# Changing a nanobody against a Hymenobacter nuclear transport factor 2 family protein

The target was a nuclear transport factor 2 family protein from Hymenobacter.

Target sequence: MHLPSVSLVLLTLVLGPAGEAQAQQATPATITQLEQQERQAVLRGDTTALKKLWAPEFVVNNPDNQIVTRPQILGFLRSGKIDYTTFERVIEKITITGDVAVAMGREIVTPEKKTTHAGKTVTRRYTDVWVRQGGAWRLTARQATNIVVQ

Starting nanobody, numbered sequentially along the chain: QVQLVESGGGLVQAGGSLKVSCAASGRTSSIYVWAWFRQAPGKEREFVSGIDDDGYTNYADSVKGRFTISRDNTKNTVSLQMDSLKPEDTAVYYCAATVTGSVVRRRPSRYDYWGQGTQVTVSS

Co-folded model of the target and the binder:
């Protein structure tokens, strides 16, 4: 009595490069980790880490009613126009559609001397748009809008 | 661990010049940012100057145009050339360094390693 081996052959054809790529899809935990890494790099002024997290085309719709580019933001970090004593990020929503992830929530910052609203506590709402590019997630667009300055 | 040792302090007449230096030793990795702070008796420690890994420099307003910071990555050293010295520059000068941030910051809490300090005295 011969065992039918046709069923085993069908199970072995599932694995391929397309299957491996689909198995590496992001989860909310992946985006949460990237959001916290980016927050910490901004707080520390770690421009080496930020160059890995930010896409070359990264742009921000900022609280000062300006659209600013990656070179401009790196310059703000270097000059102290972006410098916080504390920086808290509360992620309220993550939506993932294929290679695009959108994180939304609020941030609470305490600006240093050269940063707008120095001596105050600033609460703002934010949106971060992450895009997977060549196997790595990069921040491509951000909005931050001040809600409370006290 | 990284150890920082300052040298080159001393007594100088007002209008004179002095160079202080700081060398890192121990388990050094790449130091990203060097800074100089100073502390006069009865005052808080204050930022003087800093230099990052790309050679970008930052100066307190009180020393701009008189002080020049430089670094030598092959020797793991930082130097501060102090010209046109004033009695108000009298202080203990501290070398500081960080391996975790990559931009100059003016708050002492941003720096991981500190020297013991070197005295600079500027007489009238």
């Amino acid at each position: 009595m011969h065992l039918p081996s046709v069923s085993l052959v069908l199970l072995t054809l599932v694995l391929g490069p397309a299957g491996e790529a689909q198995a590496q899809q992001a989860t909310p935990a992946t985006i949460t980790q990237l959001e916290q890494q980016e927050r910490q790099a901004v707080l520390r002024g770690d421009t080496t880490a930020l160059k890995k997290l930010w896409a070359p085309e990264f742009v921000v719709n900022n609280p000062d009613n300006q659209i600013v580019t990656r070179p401009q933001i790196l310059g703000f970090l270097r000059s102290g126009k972006i410098d916080y004593t504390t920086f808290e990020r509360v992620i309220e929503k993550i939506t993932i559609t294929g290679d695009v992830a959108v994180a939304m929530g609020r941030e609470i910052v305490t600006p240093e001397k050269k940063t707008t609203h120095a001596g105050k506590t600033v609460t703002r709402r934010y949106t971060d748009v992450w895009v997977r590019q060549g196997g790595a997630w990069r921040l491509t667009a951000r909005q931050a809008t001040n809600i409370v300055v006290q | 661990q990284v150890q920082l040792v300052e040298s080159g302090g001393g007594l100088v007449q007002a209008g004179g010049s002095l160079k202080v230096s700081c060398a890192a030793s121990g388990r050094t990795s790449s130091i990203y940012v060097w800074a100089w702070f100073r502390q006069a008796p009865g005052k808080e420690r204050e930022f003087v100057s800093g230099i990052d890994d790309d050679g970008y420099t930052n100066y307190a307003d009180s020393v701009k145009g008189r002080f020049t910071i430089s670094r030598d990555n092959t020797k793991n050293t930082v130097s501060l050339q102090m010209d046109s010295l004033k009695p108000e520059d009298t202080a203990v000068y501290y070398c500081a360094a960080t391996v975790t941030g990559s931009v100059v910051r003016r708050r002492p809490s941003r720096y991981d390693y500190w020297g013991q300090g070197t005295q600079v005295t500027v007489s009238s």

All structures and binding outcomes described here were computed, and none was measured.

## Design 1: V103K and R105L

Together, V103K and R105L in the nanobody's CDR3 loop were predicted to diminish binding greatly. V103 had rested against target G45 and R78, sharing a backbone hydrogen bond with G45. R105 had hydrogen-bonded to the target backbone at L77 and I82 and formed a salt bridge with D83.

No reliable bound arrangement emerged. Lysine may have been repelled by target R78, and leucine lacks arginine's polar tip, but their effects could not be separated. The starting design was kept.

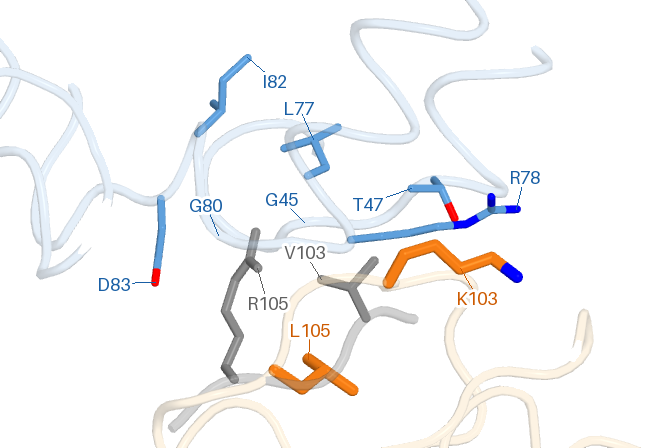
V103K and R105L near target G45, L77, R78, I82 and D83, with old side chains gray, new ones orange and target residues blue. Only one of the repeated predictions is pictured each time, with dashes for its possible hydrogen bonds; the discussion ignores those that don't recur across predictions.

## Design 2: D54E

D54E, in CDR2, was predicted to boost binding. Aspartate had formed a salt bridge with target R78, whereas glutamate paired with both K51 and R78. Its extra methylene probably let the same negative charge reach both helical residues.

Elsewhere, binder D52 lost its bridge to target R78, and binder S102 traded hydrogen bonding with target G45 for the backbone of R44. This became the best design so far, and D54E was carried forward.

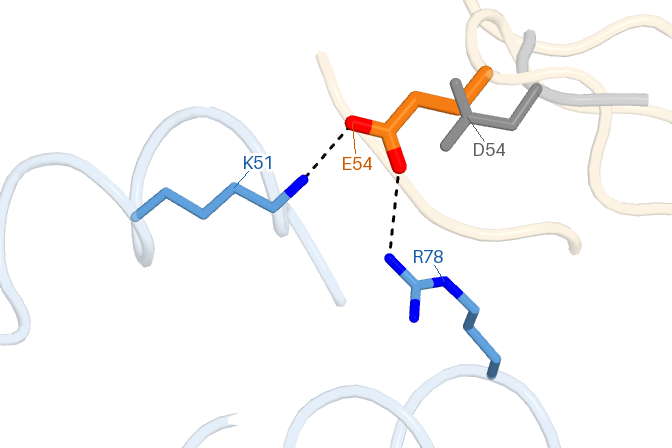
D54E beside target K51 and R78.

## Design 3: R105N

With R105N in CDR3, predicted affinity was far lower. The nanobody could not be placed with confidence, so no new contacts could be read. Short, neutral asparagine presumably could neither span the distance to the target backbone at L77 and I82 nor replace the charge pairing with D83. R105 stayed.

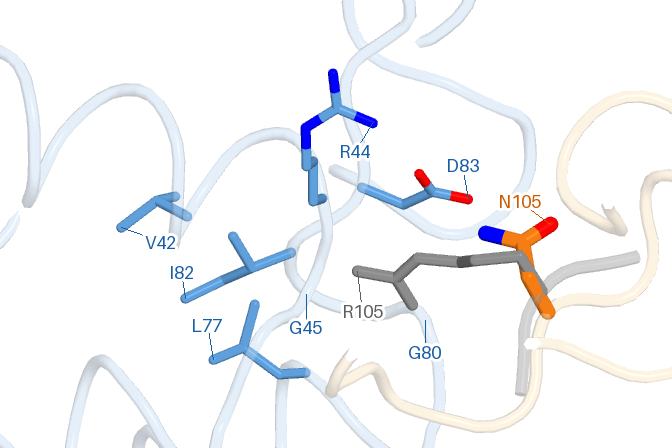
R105N with target L77, I82, D83 and nearby residues.

## Design 4: R107L

The design carrying R107L in CDR3 was expected to be a much weaker binder. Arginine had formed salt bridges with target D83 and E112 while lying against E112. Leucine preserved only the packing, and binder S102 and R110 lost hydrogen bonds to the target backbone. This acidic patch appeared to need a positive partner, and R107 was retained.

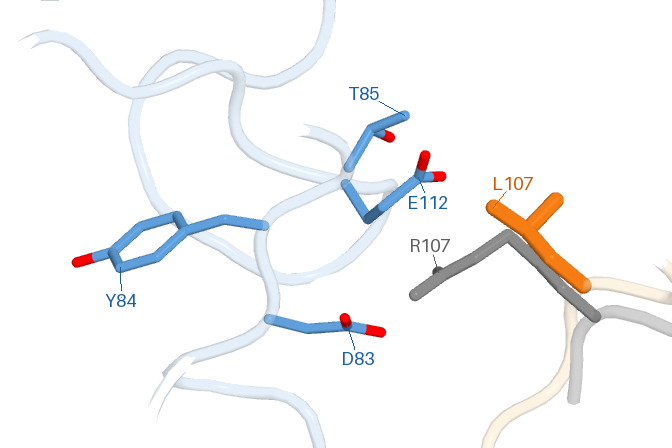
R107L near target D83, Y84, T85 and E112.

## Design 5: Y56R

Y56R, in CDR2, was predicted to be very harmful. The tyrosine had lain against target R78, a natural pairing of an aromatic ring with a flat, positive group. Arginine still touched R78 but brought a like charge close to it, and binder E54 lost its bridge to that residue. Repulsion plausibly added to the cost of losing the ring. The change was dropped.

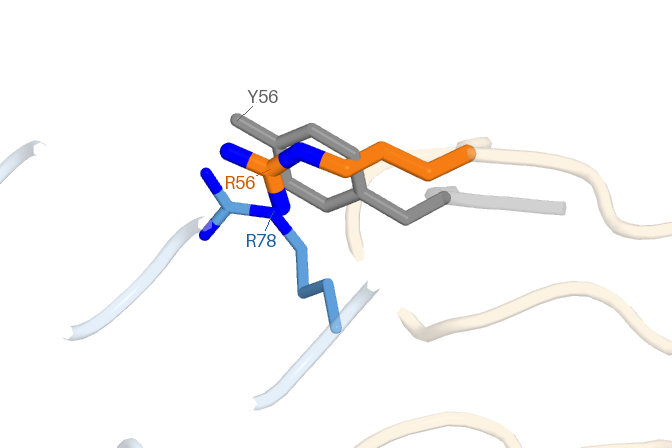
Y56R beside target R78.

## Design 6: E54D and Y56I

Combining E54D and Y56I in CDR2 gave much lower predicted affinity than the best design so far. Aspartate kept the bridge to target R78 but lost K51, while isoleucine still packed against R78. Binder D52 regained its bridge to R78, and binder V103 lost contact with target L77.

The reversal undid an earlier gain, and a branched side chain may have been a poor substitute for a ring. Neither change was kept.

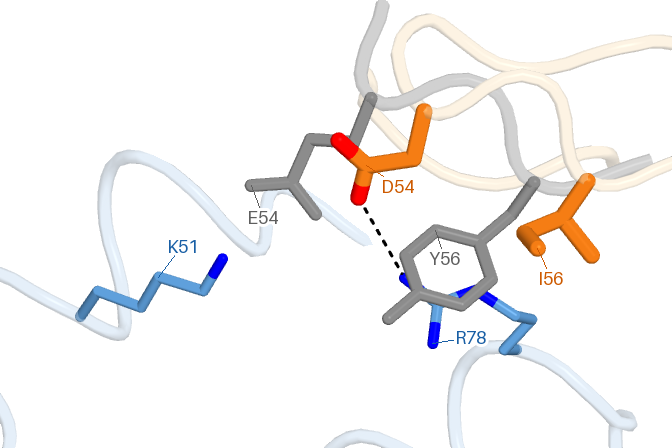
E54D and Y56I with target K51 and R78.

## Design 7: V103T and R107P

The CDR3 pair V103T and R107P was predicted to diminish binding sharply. Valine had nestled against target G45, L77 and R78, and arginine had bridged to target D83 and E112. The new design yielded no trustworthy complex. Threonine adds polarity, while proline removes a charge and constrains the backbone, so either could have been responsible. Both were discarded.

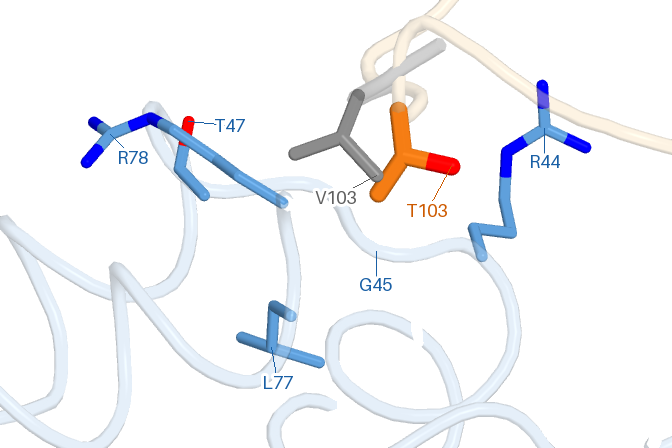
V103T, overlaid on the earlier design's pose, near target G45, L77 and R78.

## Design 8: Y32I and E54D

A much weaker binder was expected from Y32I in CDR1 together with E54D in CDR2. Neither residue at binder position 32 touched the target steadily. Aspartate again lost target K51, although binder D52 and S102 picked up contacts.

The drop exceeded the earlier gain from D54E, suggesting an indirect role for binder Y32 that the contacts did not explain. The best design so far was unchanged.

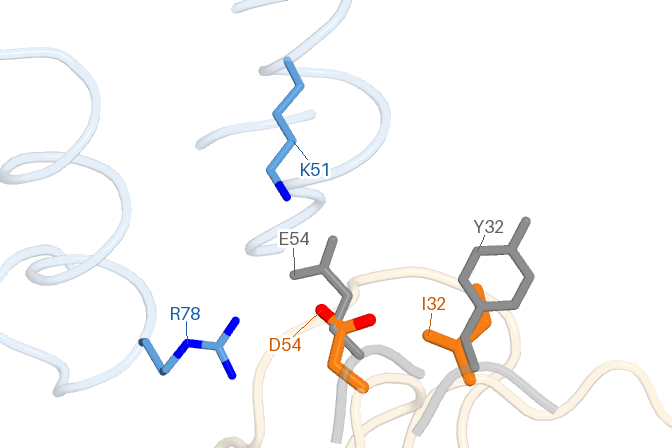
E54D and Y32I, shown with target K51 and R78.

## Design 9: V103I

Predicted affinity was far lower with V103I in CDR3. Isoleucine kept valine's backbone hydrogen bond to target G45 and its packing against G45, L77 and R78, and also reached T47. Binder S102 shifted its hydrogen bonding from target R44 to G45, and binder D52 regained target R78.

These contacts did not account for the loss, though the extra bulk may have strained a close fit. Touching more of the target was no guarantee of improvement, and valine stayed.

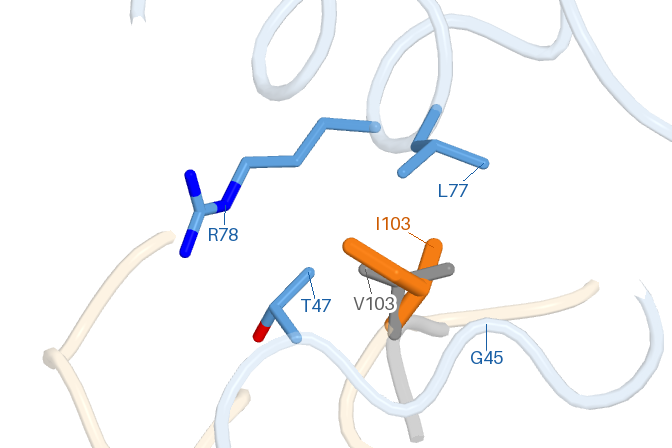
V103I among target G45, T47, L77 and R78.

## Design 10: Y56D

In CDR2, Y56D was predicted to be strongly harmful. Tyrosine had packed against target R78, and with aspartate no dependable binding geometry was found. An acid beside arginine might seem attractive, but positive, negative and aliphatic replacements had now all appeared in poorer designs. The broad aromatic face was probably what mattered, and Y56 remained.

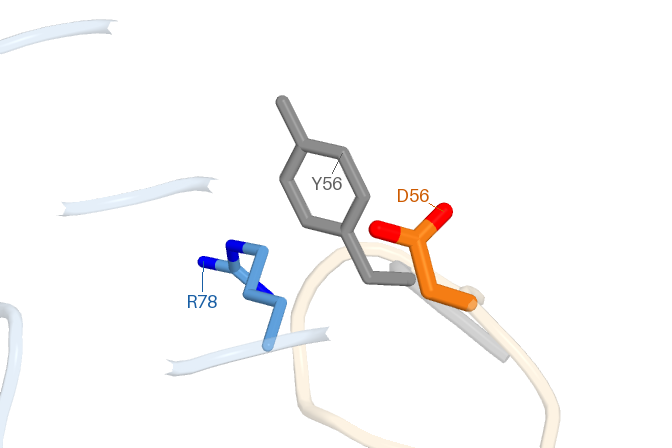
Y56D with target R78.

## Design 11: T100N and R105H

Making T100N and R105H together in CDR3 was expected to give a far weaker binder. Asparagine packed against target R44, as threonine had. Histidine gave up arginine's contacts with target L77, I82 and D83 and bonded to the backbone of R44 instead, while binder Y32 gained a hydrogen bond to target T48.

Losing R105 was the likelier cause, given design 3, although T100N was never tested alone. Neither was carried forward.

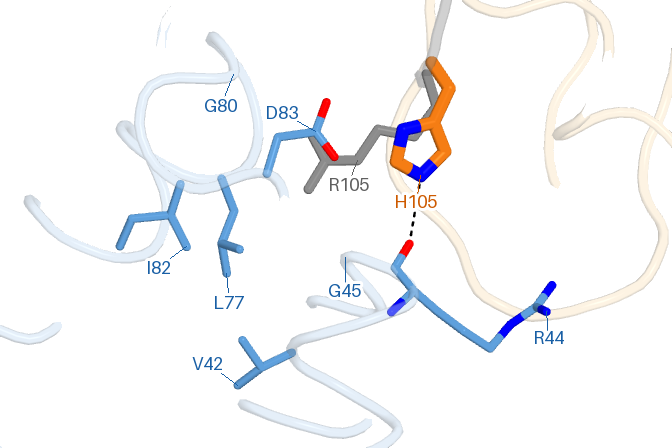
R105H near target R44, L77, I82 and D83.

## Design 12: E54Q

The CDR2 change E54Q was predicted to diminish binding substantially. Glutamine only grazed target K51 and R78, where glutamate had formed salt bridges. Because these side chains are similar in size, the comparison pointed to charge as the important property. Glutamate was kept.

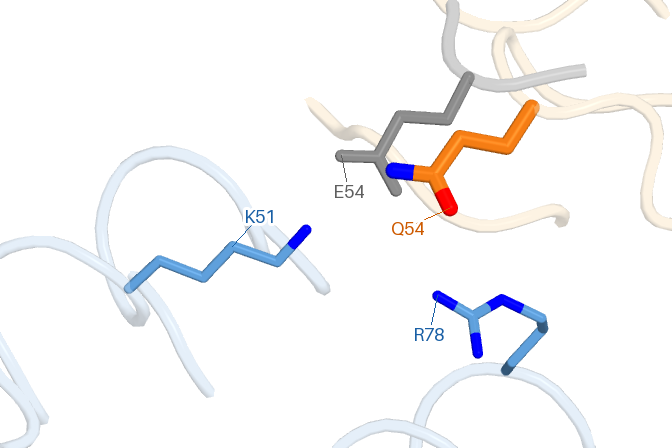
E54Q beside target K51 and R78.

## Design 13: E54V

At the same position, E54V lowered predicted affinity. Valine lost the salt bridges to target K51 and R78 and merely brushed R78. Binder D52 resumed its bridge to R78, which may explain why the penalty was smaller than with glutamine. E54 again stayed.

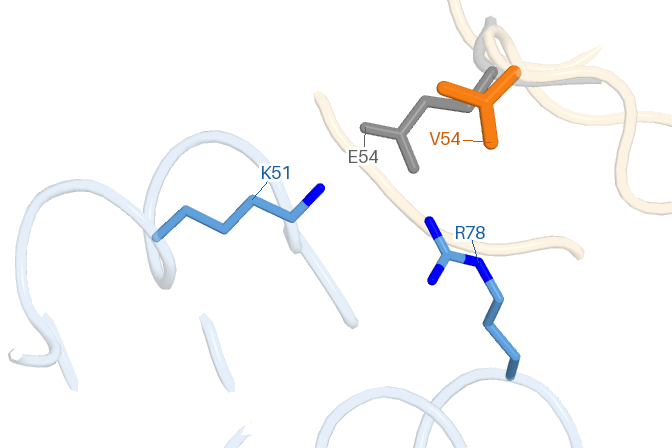
E54V with target K51 and R78.

## Design 14: S102Y

S102Y, in CDR3, was predicted to be highly harmful. Serine had hydrogen-bonded to the backbone of target R44, and the tyrosine design had no convincing placement on the target. There may have been too little room for a ring so near the target's main chain. Serine was retained.

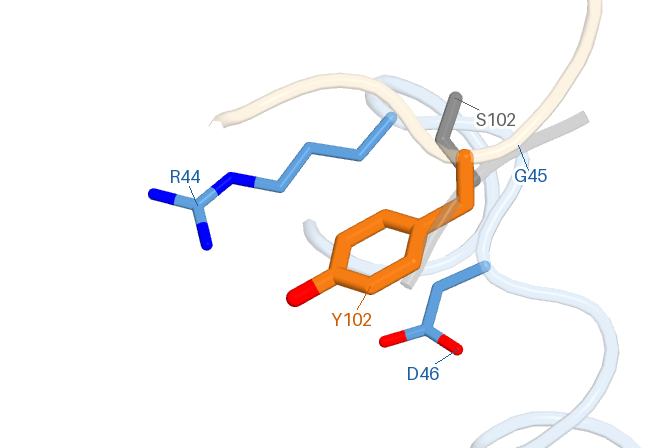
S102Y near target R44, G45 and D46.

## Design 15: G101H and R106E

With G101H and R106E in CDR3, the nanobody was expected to be a stronger binder. Glycine had scarcely reached target R44 and D46, whereas histidine packed against D46 and T48 and hydrogen-bonded to T48. Binder R106 had held a positive charge near target K114, and glutamate replaced that likely repulsion with salt bridges to K113 and K114. Binder N58 also gained a hydrogen bond to the backbone of target R78.

Both changes made chemical sense, but neither could be credited alone. Both were carried forward in the new best design so far.

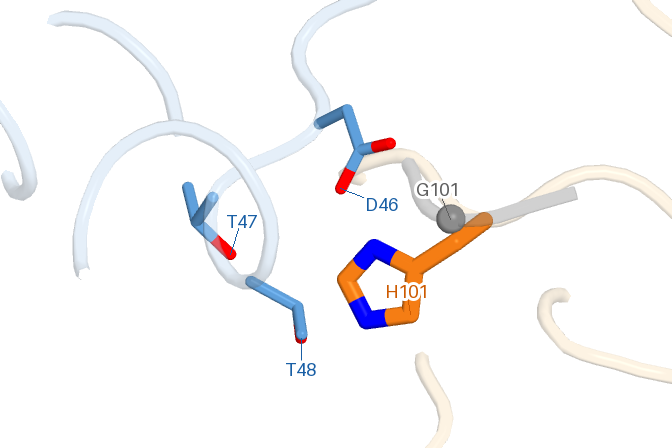
G101H beside target D46, T47 and T48.

## Design 16: R107G

R107G, in CDR3, left predicted affinity much lower. Arginine's salt bridges to target D83 and E112 disappeared along with its packing, and glycine made no lasting contact. As with leucine, the missing charge was a likely cause, perhaps compounded here by a more flexible loop. The change was rejected.

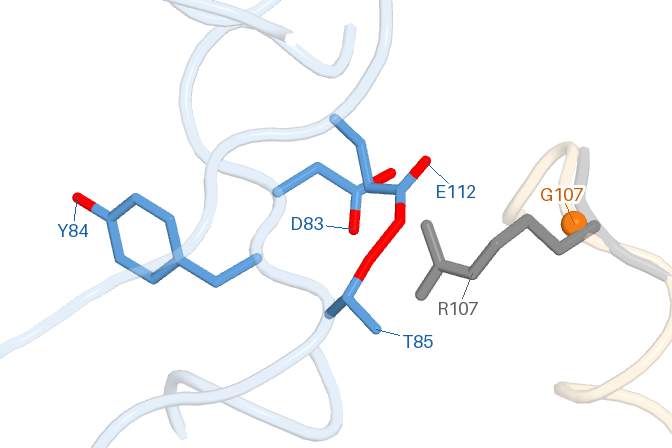
R107G with target D83, Y84, T85 and E112.

## The final design: D54E, G101H and R106E

Design 15 was the best overall, with far higher predicted affinity than the starting nanobody and a confidently modelled interface.

Final sequence: QVQLVESGGGLVQAGGSLKVSCAASGRTSSIYVWAWFRQAPGKEREFVSGIDDEGYTNYADSVKGRFTISRDNTKNTVSLQMDSLKPEDTAVYYCAATVTHSVVRERPSRYDYWGQGTQVTVSS

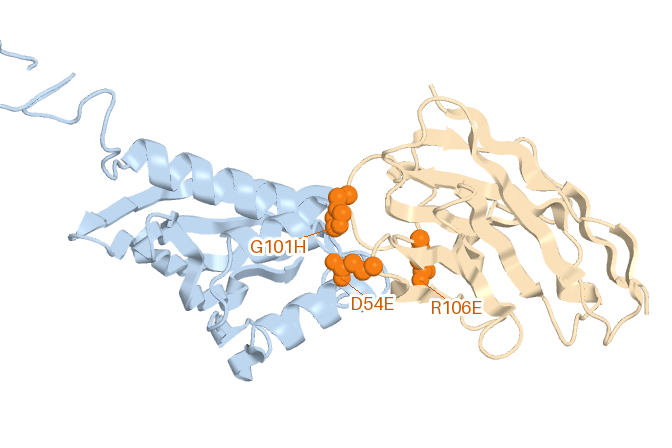
The whole final complex, with the target pale blue, the binder pale orange and the side chains changed by D54E, G101H and R106E as orange spheres.

## What this target wants from a binder

The predictions favored matching charge patch by patch. Target K51 and R78 were best served by glutamate at binder position 54, where both length and charge seemed to count. Target D83 and E112 called for arginines: binder R105 paired with D83 and held the nearby backbone, while R107 bridged both acids. Binder R110 also engaged D83 and the target backbone, but was never varied. Binder E106, facing target K113 and K114, was favored jointly with H101, facing target D46 and T48.

For shape, the predictions favored an aromatic ring at binder position 56 against target R78, a small serine at 102 and valine at 103, where even isoleucine was costly. They argued against replacing binder R105 or R107, shortening or neutralizing E54, removing the ring of Y56, or adding bulk at 102 and 103.